User: How can an antibody grip a surface where greasy side chains lie among charged ones, across helices and strands? The target is an ABM domain-containing protein from Rhizobiaceae.

Target: MVYIIAYLTAHAGKGDEVVALTTPLIEATLKEAGCVSYELYRKPTDPDALVFVETWKDRAAIDAHFAEPHLKAFQTAAANLLASARVEIVHPEKIEVV

Starting Fv: VH: QVQLVQSGAEVKKPGASVKVSCKASGYSLTNDAFHWVRQAPGQGLEWMGYIERYNGETKYNEKFRGKATMTSDTSASTAYMELSSLRSDDTAVYYCARPFWLSTALDYWGQGTTVTVSS VL: DIVMTQSPSTLSASVGDRVTITCKASQDVYFFLAWYQQKPGKAPKLLISDGKFLSSGVPSRFSGSGSGTEFTLTISSLQPDDFATYFCQQSRLPPYTFGQGTKLEIK

This is the structural model for those sequences.
């Protein structure tokens, strides 16, 4: 199991527009065979700060996701609304649930 | 849009080293990595490796292991590639390039830096 | 290393022609294949990503197809600006190798 943590910062006042673009992205991504979970969260004190927390079956599933038309569409549509993005691919040693 | 501006042309003697810089400017969503690509005179393109700016992680084409050293300035949008123990067959144009975010294709290219190694 | 083989190495064509360039990979690269255009003295320019997606600002007469080990770049109606050298590149497994190039010349 591999995690993605994607930190997105919208331009000032553009957070709602970015969130709106994520609805078709989330719906289509959840249909990918390799997607385990795909969730968007918003910082309570900064509505322009967003994070995706994602789990994928393996690294190959992530590679397939990056070539999907629904992700390409989001990348293009969101490019002018986002001031920055940082995407981390995390390979955990173990997962301990408490 | 991002612009990648590389340092100027270099003429070196065999045995010397050279350090090429690549500065990113402008607002852009890019993959974190800076890639380096070589093109010898009249030849095709050759992928040399990349450096991830955030964590300093590098991936080298084995052909250039020990020849090229890639570094970055984490406080600036600048990547560096140093070529050591230069030989005449290191004469080439060296490009830096970066993908668009979430991509591996090289969307953004520097203008290239010509390195000439002659005795 | 994954070897990328382009054909033809040189192609002569006239304005208005439909031209096709192929790229074969020595092993499966799925859809991780890009096409670049390069003119003399200039840096390469990305045309196509992931086998088929046009880069921003690239004219629609350019198209890409294929997956796995065989990919095709097509120019539907050749324009004077299209005479250049074309390269494919795989990005599945490092080293991210390029094809040897195809020089497209005016007939």
């Amino acid at each position: 199991m591999v995690y993605i943590i994607a930190y997105l910062t919208a331009h000032a006042g553009k957070g709602d527009e970015v969130v709106a673009l994520t609805t078709p992205l989330i719906e289509a991504t959840l249909k990918e065979a390799g997607c385990v979970s795909y969730e968007l969260y918003r910082k309570p004190t900064d509505p322009d700060a967003l994070v995706f927390v994602e789990t994928w079956k393996d690294r190959a599933a992530i590679d397939a996701h990056f070539a999907e038309p629904h992700l390409k569409a989001f990348q293009t549509a969101a490019a002018n609304l986002l001031a920055s993005a940082r995407v981390e691919i995390v390979h955990p040693e173990k997962i301990e649930v408490v | 849009q991002v612009q990648l501006v590389q340092s100027g042309a270099e003429v070196k003697k065999p045995g010397a080293s050279v350090k090429v810089s690549c500065k990113a400017s402008g607002y852009s969503l890019t993959n974190d990595a800076f890639h380096w690509v070589r093109q010898a005179p009249g030849q095709g393109l050759e992928w040399m490796g990349y450096i991830e700016r955030y964590n300093g992680e590098t991936k080298y084409n084995e052909k250039f292991r020990g020849k090229a050293t890639m570094t970055s300035d984490t406080s600036a949008s600048t990547a560096y590639m140093e070529l050591s123990s230069l030989r005449s067959d290191d004469t080439a144009v060296y490009y830096c390039a970066r993908p668009f975010w979430l991509s591996t294709a090289l969307d953004y290219w520097g203008q290239g830096t010509t390195v000439t190694v002659s005795s | 290393d994954i070897v990328m083989t382009q054909s033809p190495s040189t192609l002569s064509a006239s304005v208005g022609d439909r031209v096709t360039i192929t790229c074969k990979a020595s092993q499966d690269v799925y859809f991780f294949l890009a096409w670049y255009q390069q003119k003399p003295g200039k840096a390469p320019k990305l045309l196509i990503s992931d086998g088929k997606f046009l880069s921003s600002g690239v004219p629609s007469r350019f198209s890409g197809s294929g997956s796995g080990t065989e990919f095709t770049l097509t120019i539907s109606s050749l324009q004077p600006d299209d005479f250049a050298t074309y390269f494919c590149q795989q990005s599945r497994l490092p080293p991210y190798t390029f094809g040897q190039g195809t020089k497209l010349e005016i007939k």

Advisor: It must cover nonpolar patches without stranding charges away from water. All structures and outcomes here are computed predictions, untested by experiment. Numbering is sequential along each chain; antibody residues are marked VH or VL, and the rest are the target's.

User: VH Trp101 touches Leu8, Phe74, Gln75, Leu82 and Ala85; VH Leu102 touches Phe66, Leu71, Gln75 and Val87. What about VH tryptophan 101 to glutamine and leucine 102 to valine?

Advisor: The design ranks lower, with no reliable placement. Losing nonpolar bulk is a likely cause.

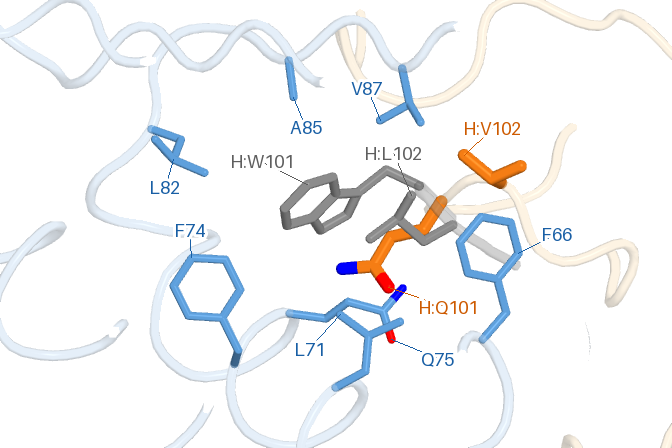
VH tryptophan 101 to glutamine and leucine 102 to valine, overlaid on the earlier pose near Phe74 and Val87, with old side chains gray, new orange and target blue. Only one of the repeated predictions is pictured each time, with dashes for its possible hydrogen bonds; the text goes by what most predictions agree on, which may be fewer bonds.

User: And VH arginine 53 to threonine, VH phenylalanine 100 to leucine and VL tyrosine 30 to arginine? Only the phenylalanine has steady contacts, with Gln75 and Ala79.

Advisor: The modelled interaction weakens. Docking becomes uncertain, possibly for want of that ring.

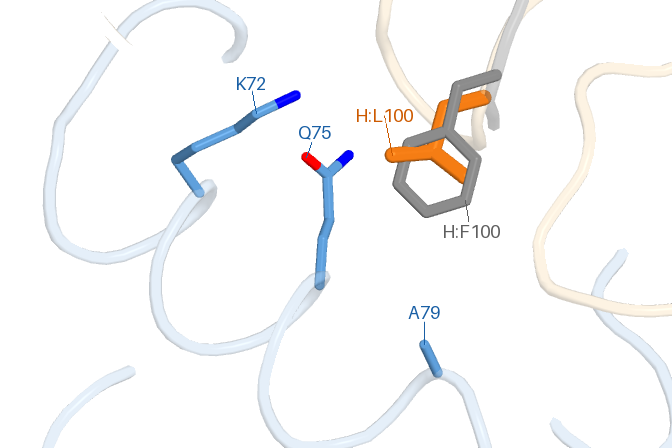
VH phenylalanine 100 to leucine, near Gln75 and Ala79.

User: VH glutamate 52 to aspartate and tyrosine 54 to phenylalanine? The glutamate has no steady partner; the tyrosine rests on Arg86.

Advisor: This ranks far higher and becomes the current lead. VH Asp52 and VH Asp32 both gain salt bridges to Arg86, while VH Phe54 keeps the packing. The shorter acid may fit the arginine better, though either mutation could contribute.

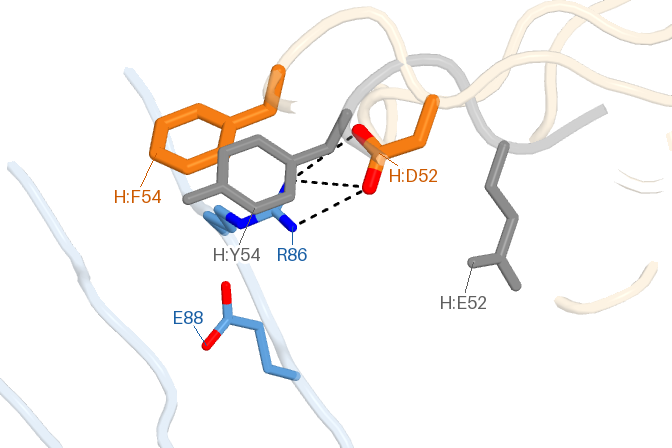
VH glutamate 52 to aspartate and tyrosine 54 to phenylalanine, near Arg86.

User: VH asparagine 31 to serine, with VL tyrosine 30 to serine and phenylalanine 32 to alanine? The asparagine lacks steady contacts, the tyrosine grazes Asp63, and the phenylalanine presses against it.

Advisor: The modelled interaction strengthens, so all three carry forward. VL Ala32 still meets Asp63, VL Ser49 gains a hydrogen bond to Lys72, and VH Trp101 reaches Ala78. Smaller side chains may let the helix settle better.

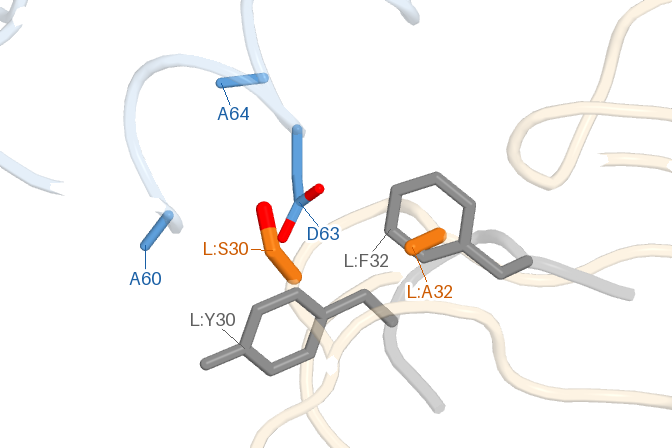
VL tyrosine 30 to serine and phenylalanine 32 to alanine, near Asp63.

User: VH tryptophan 101 to tyrosine and VL phenylalanine 53 to aspartate? The tryptophan covers the patch around Phe74; the phenylalanine touches Ala67 and Lys72.

Advisor: It ranks lower. VL Asp53 forms a salt bridge with Lys72, but VH Tyr101 misses Leu8, Phe74 and Ala78, suggesting that the smaller ring reaches too little of the patch.

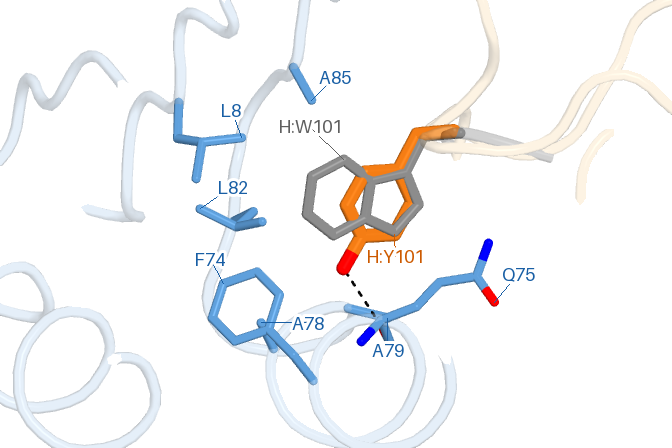
VH tryptophan 101 to tyrosine, near Leu8 and Phe74.

User: VH leucine 102 to aspartate, with VL serine 30 to lysine and phenylalanine 53 to tyrosine? The leucine now touches Gln75 and Val87, the serine skims Ala60, Asp63 and Ala64, and the phenylalanine meets Ala67 and Lys72.

Advisor: The modelled interaction gets far weaker, and no dependable arrangement emerges. Burying a charge beside Val87 is one plausible cost.

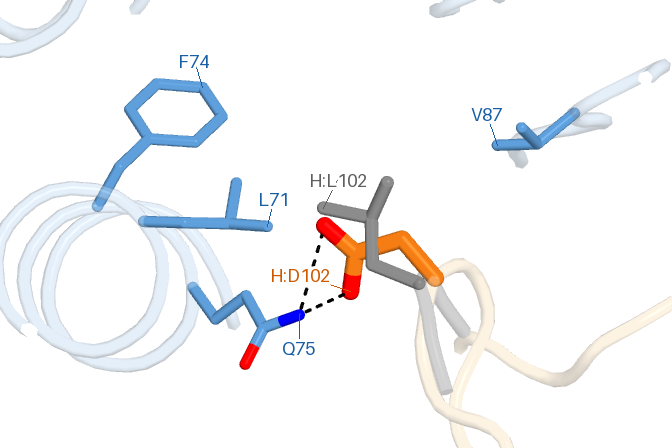
VH leucine 102 to aspartate, near Gln75 and Val87.

User: VH leucine 29 to lysine, phenylalanine 54 to tyrosine and serine 103 to glycine? The leucine lies against Ala79, Leu82, Ser84 and Ala85, the phenylalanine against Arg86, and the serine brushes Gln75.

Advisor: This ranks far lower. VH Lys29 retains only Ala79, and VH Trp101 loses a hydrogen bond to Gln75. Lysine probably suits this largely nonpolar spot poorly.

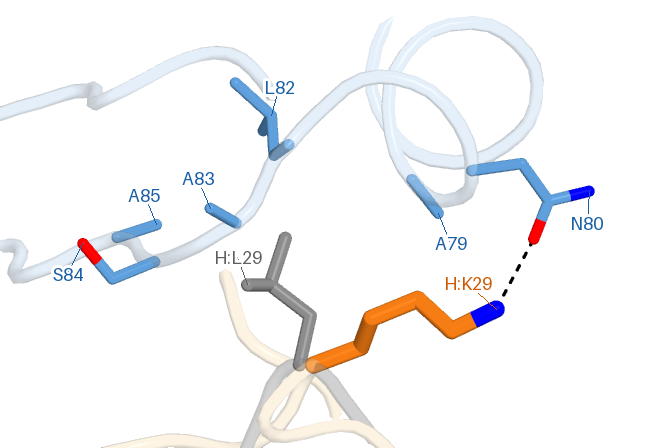
VH leucine 29 to lysine, near Ala79 and Leu82.

User: What of VH phenylalanine 54 to tyrosine, on Arg86, with VH leucine 102 to valine, on Gln75 and Val87?

Advisor: The pair ranks lower. VH Val102 picks up Phe66 and Leu71 but gives up Val87, perhaps a poor trade. VH Tyr54 still meets Arg86.

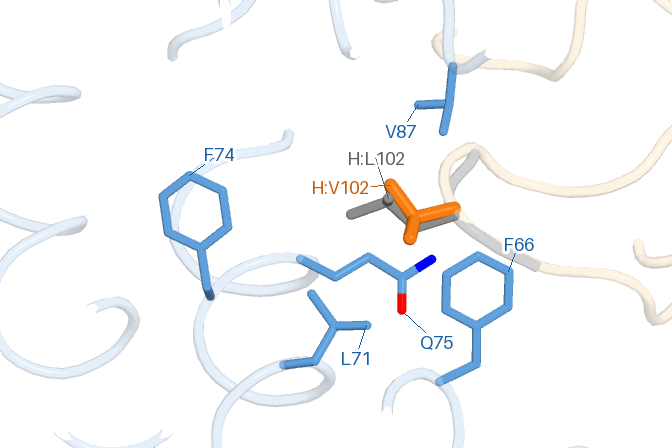
VH leucine 102 to valine, near Phe66 and Val87.

User: VH aspartate 32 to tyrosine, VH aspartate 52 to glutamine and VL phenylalanine 53 to glutamate? Both aspartates pair with Arg86; the ring touches Ala67 and Lys72.

Advisor: A far weaker modelled interaction results, without a trustworthy pose. Removing both of the acids around Arg86 likely contributes.

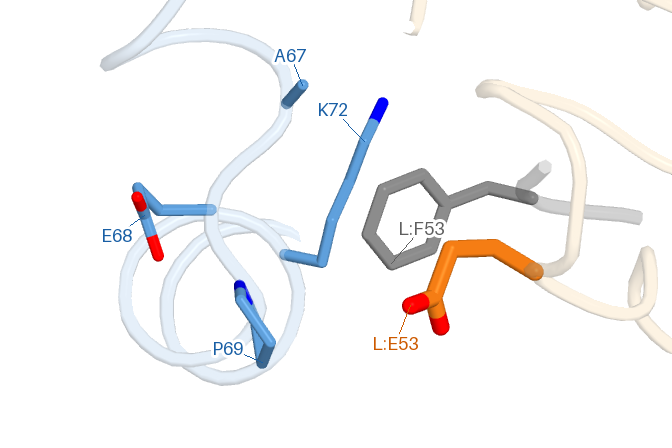
VL phenylalanine 53 to glutamate, near Ala67 and Lys72.

User: VH leucine 102 to threonine alone, where it meets Gln75 and Val87?

Advisor: It ranks far lower. Threonine keeps Val87 and hydrogen bonds to Gln75, but VH Phe100 loses its packing and VH Trp101 a hydrogen bond. A small polar residue seems to unsettle the loop.

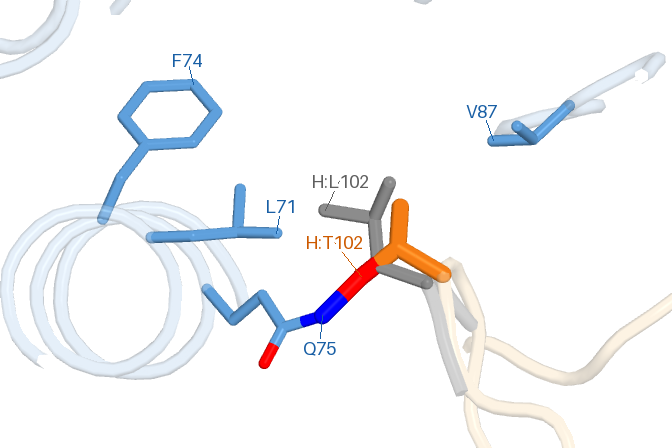
VH leucine 102 to threonine, near Gln75 and Val87.

User: VL arginine 92 to glycine? The arginine forms a salt bridge with Asp63.

Advisor: The modelled interaction gets stronger, making this the current lead. Glycine only grazes Arg59 and Asp63, but VL Ser30 gains a hydrogen bond to the Ala60 backbone, and VL Asp50 reaches Phe66. Relief of crowding, or of repulsion from Arg59, may outweigh the lost bridge.

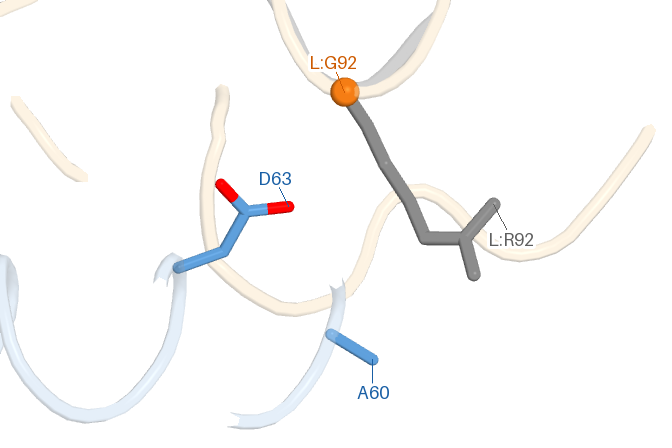
VL arginine 92 to glycine, near Ala60 and Asp63.

User: VH tryptophan 101 to leucine, VH leucine 102 to asparagine and VL serine 91 to aspartate? The first two cover the patch spanning Phe74 and Val87; the serine's backbone hydrogen bonds to Arg59.

Advisor: The design ranks far lower and cannot be placed reliably. Stripping nonpolar surface from CDR-H3 is again a likely reason.

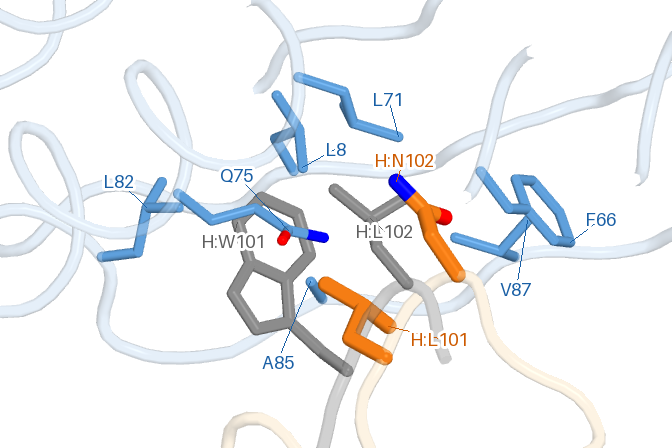
VH tryptophan 101 to leucine and leucine 102 to asparagine, near Leu82 and Val87.

User: VH leucine 102 to valine, with VL glycine 92 to histidine and tyrosine 96 to aspartate? The leucine touches Gln75 and Val87; the other two skim Arg59.

Advisor: The ranking is about level, so the current lead stays. VH Val102 shifts to Phe66 and Leu71, while VL His92 meets Arg59 and Ala60 and hydrogen bonds to Asp63. Gains and losses may cancel.

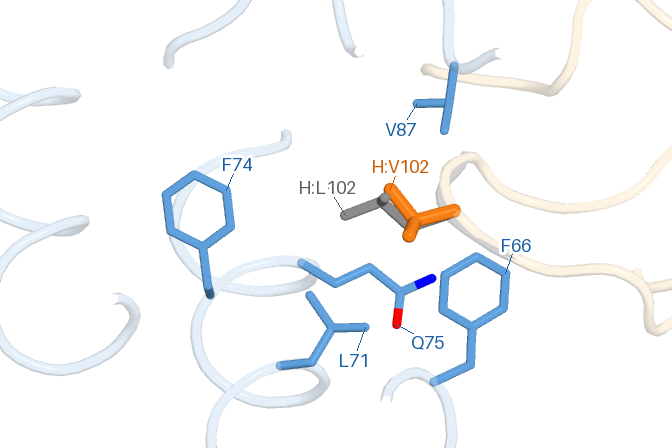
VH leucine 102 to valine, near Phe66 and Leu71.

User: And VH leucine 102 to valine by itself, from those same contacts?

Advisor: Alone, it ranks lower. Val87 is lost again, as are hydrogen bonds from VH Trp101 and VL Ser49. Leucine's reach appears useful, and the accompanying VL mutations probably compensated before.

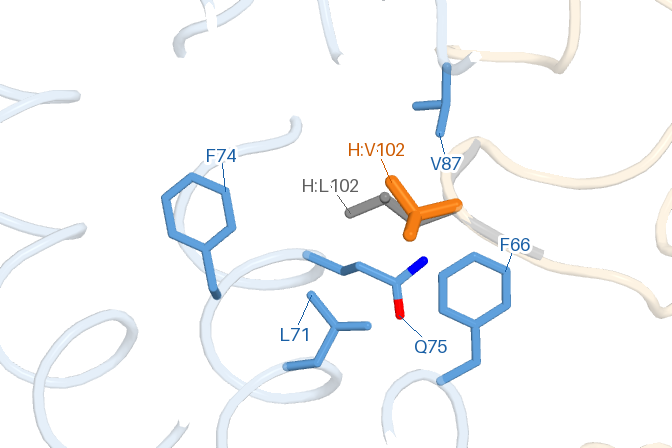
VH leucine 102 to valine, near Gln75 and Val87.

User: VH phenylalanine 54 to tyrosine, VH phenylalanine 100 to tyrosine and VL serine 30 to asparagine? The first touches Arg86, the second Gln75 and Ala79, the third Ala60 and Asp63.

Advisor: Together they weaken the modelled interaction. VH Tyr100 loses Ala79, and VL Asn30 keeps its hydrogen bond to Ala60 but not the packing. Added polar bulk may loosen the fit.

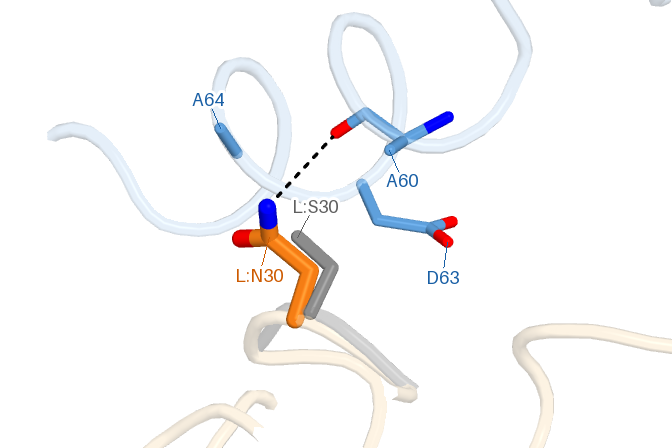
VL serine 30 to asparagine, near Ala60 and Asp63.

User: VH serine 103 to threonine? The serine only brushes Gln75.

Advisor: The ranking is essentially unchanged, and serine stays. Threonine merely skims Phe66, Lys72 and Gln75, so its methyl apparently adds little.

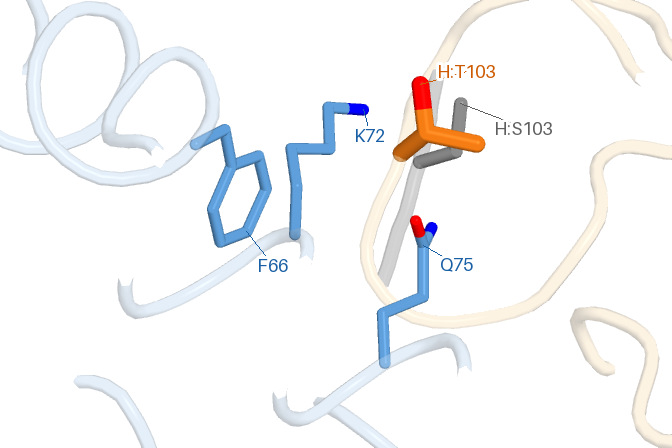
VH serine 103 to threonine, near Lys72 and Gln75.

User: VL serine 30 to methionine? The serine touches Ala60 and Asp63 and hydrogen bonds to the Ala60 backbone.

Advisor: That ranks lower. Methionine touches Ala60 without the hydrogen bond, and VL Ser91 loses its bond to Arg59. A small hydroxyl side chain seems to fit better.

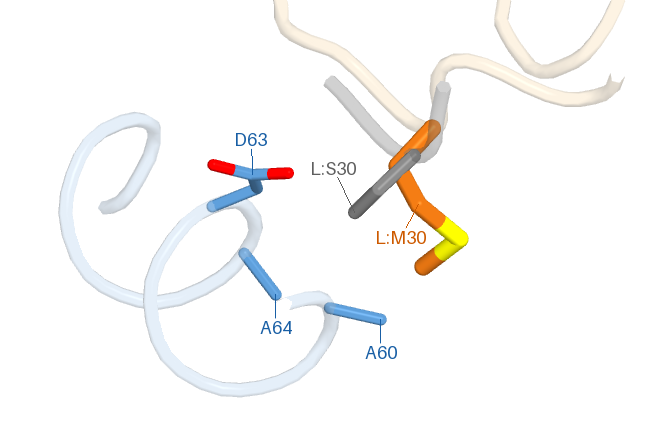
VL serine 30 to methionine, near Ala60 and Asp63.

User: Which design is best overall?

Advisor: The current lead, which ranks far above the start. It carries VH Asp52, Phe54 and Ser31, with VL Ser30, Ala32 and Gly92.

Its sequence: VH: QVQLVQSGAEVKKPGASVKVSCKASGYSLTSDAFHWVRQAPGQGLEWMGYIDRFNGETKYNEKFRGKATMTSDTSASTAYMELSSLRSDDTAVYYCARPFWLSTALDYWGQGTTVTVSS VL: DIVMTQSPSTLSASVGDRVTITCKASQDVSFALAWYQQKPGKAPKLLISDGKFLSSGVPSRFSGSGSGTEFTLTISSLQPDDFATYFCQQSGLPPYTFGQGTKLEIK

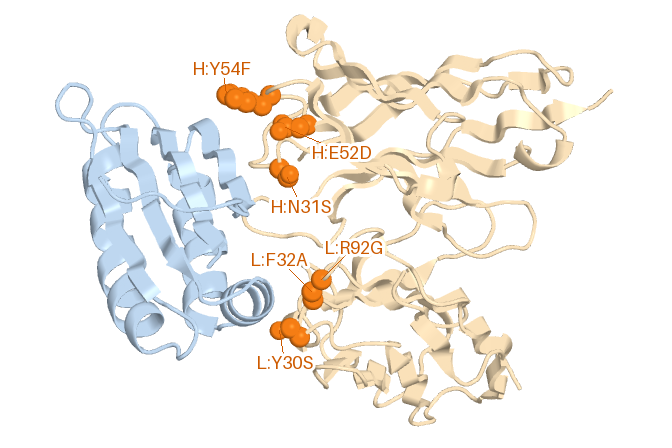
The whole complex, target pale blue and antibody pale orange, with mutated side chains as orange spheres.

User: What does this target want from a binder?

Advisor: The predictions favor a nonpolar core: VH Trp101 reaching Leu8 and Phe74, VH Leu102 on Val87, and VH Leu29 and VH Phe100 around Ala79. They favor acids at VH 32 and 52 beside Arg86, with VH Phe54 against it. Along the helices, the preferred design has small residues at VL 30, 32 and 92, rings at VL 31 and 53, and VL Asp50 paired with Lys72.

Single mutations support the choices at VH 102, VL 30 and VL 92; the rest are inferred from contacts or combined mutations. The predictions argue against shrinking the core or making it polar, removing the acids beside Arg86, or adding bulk at VL 30.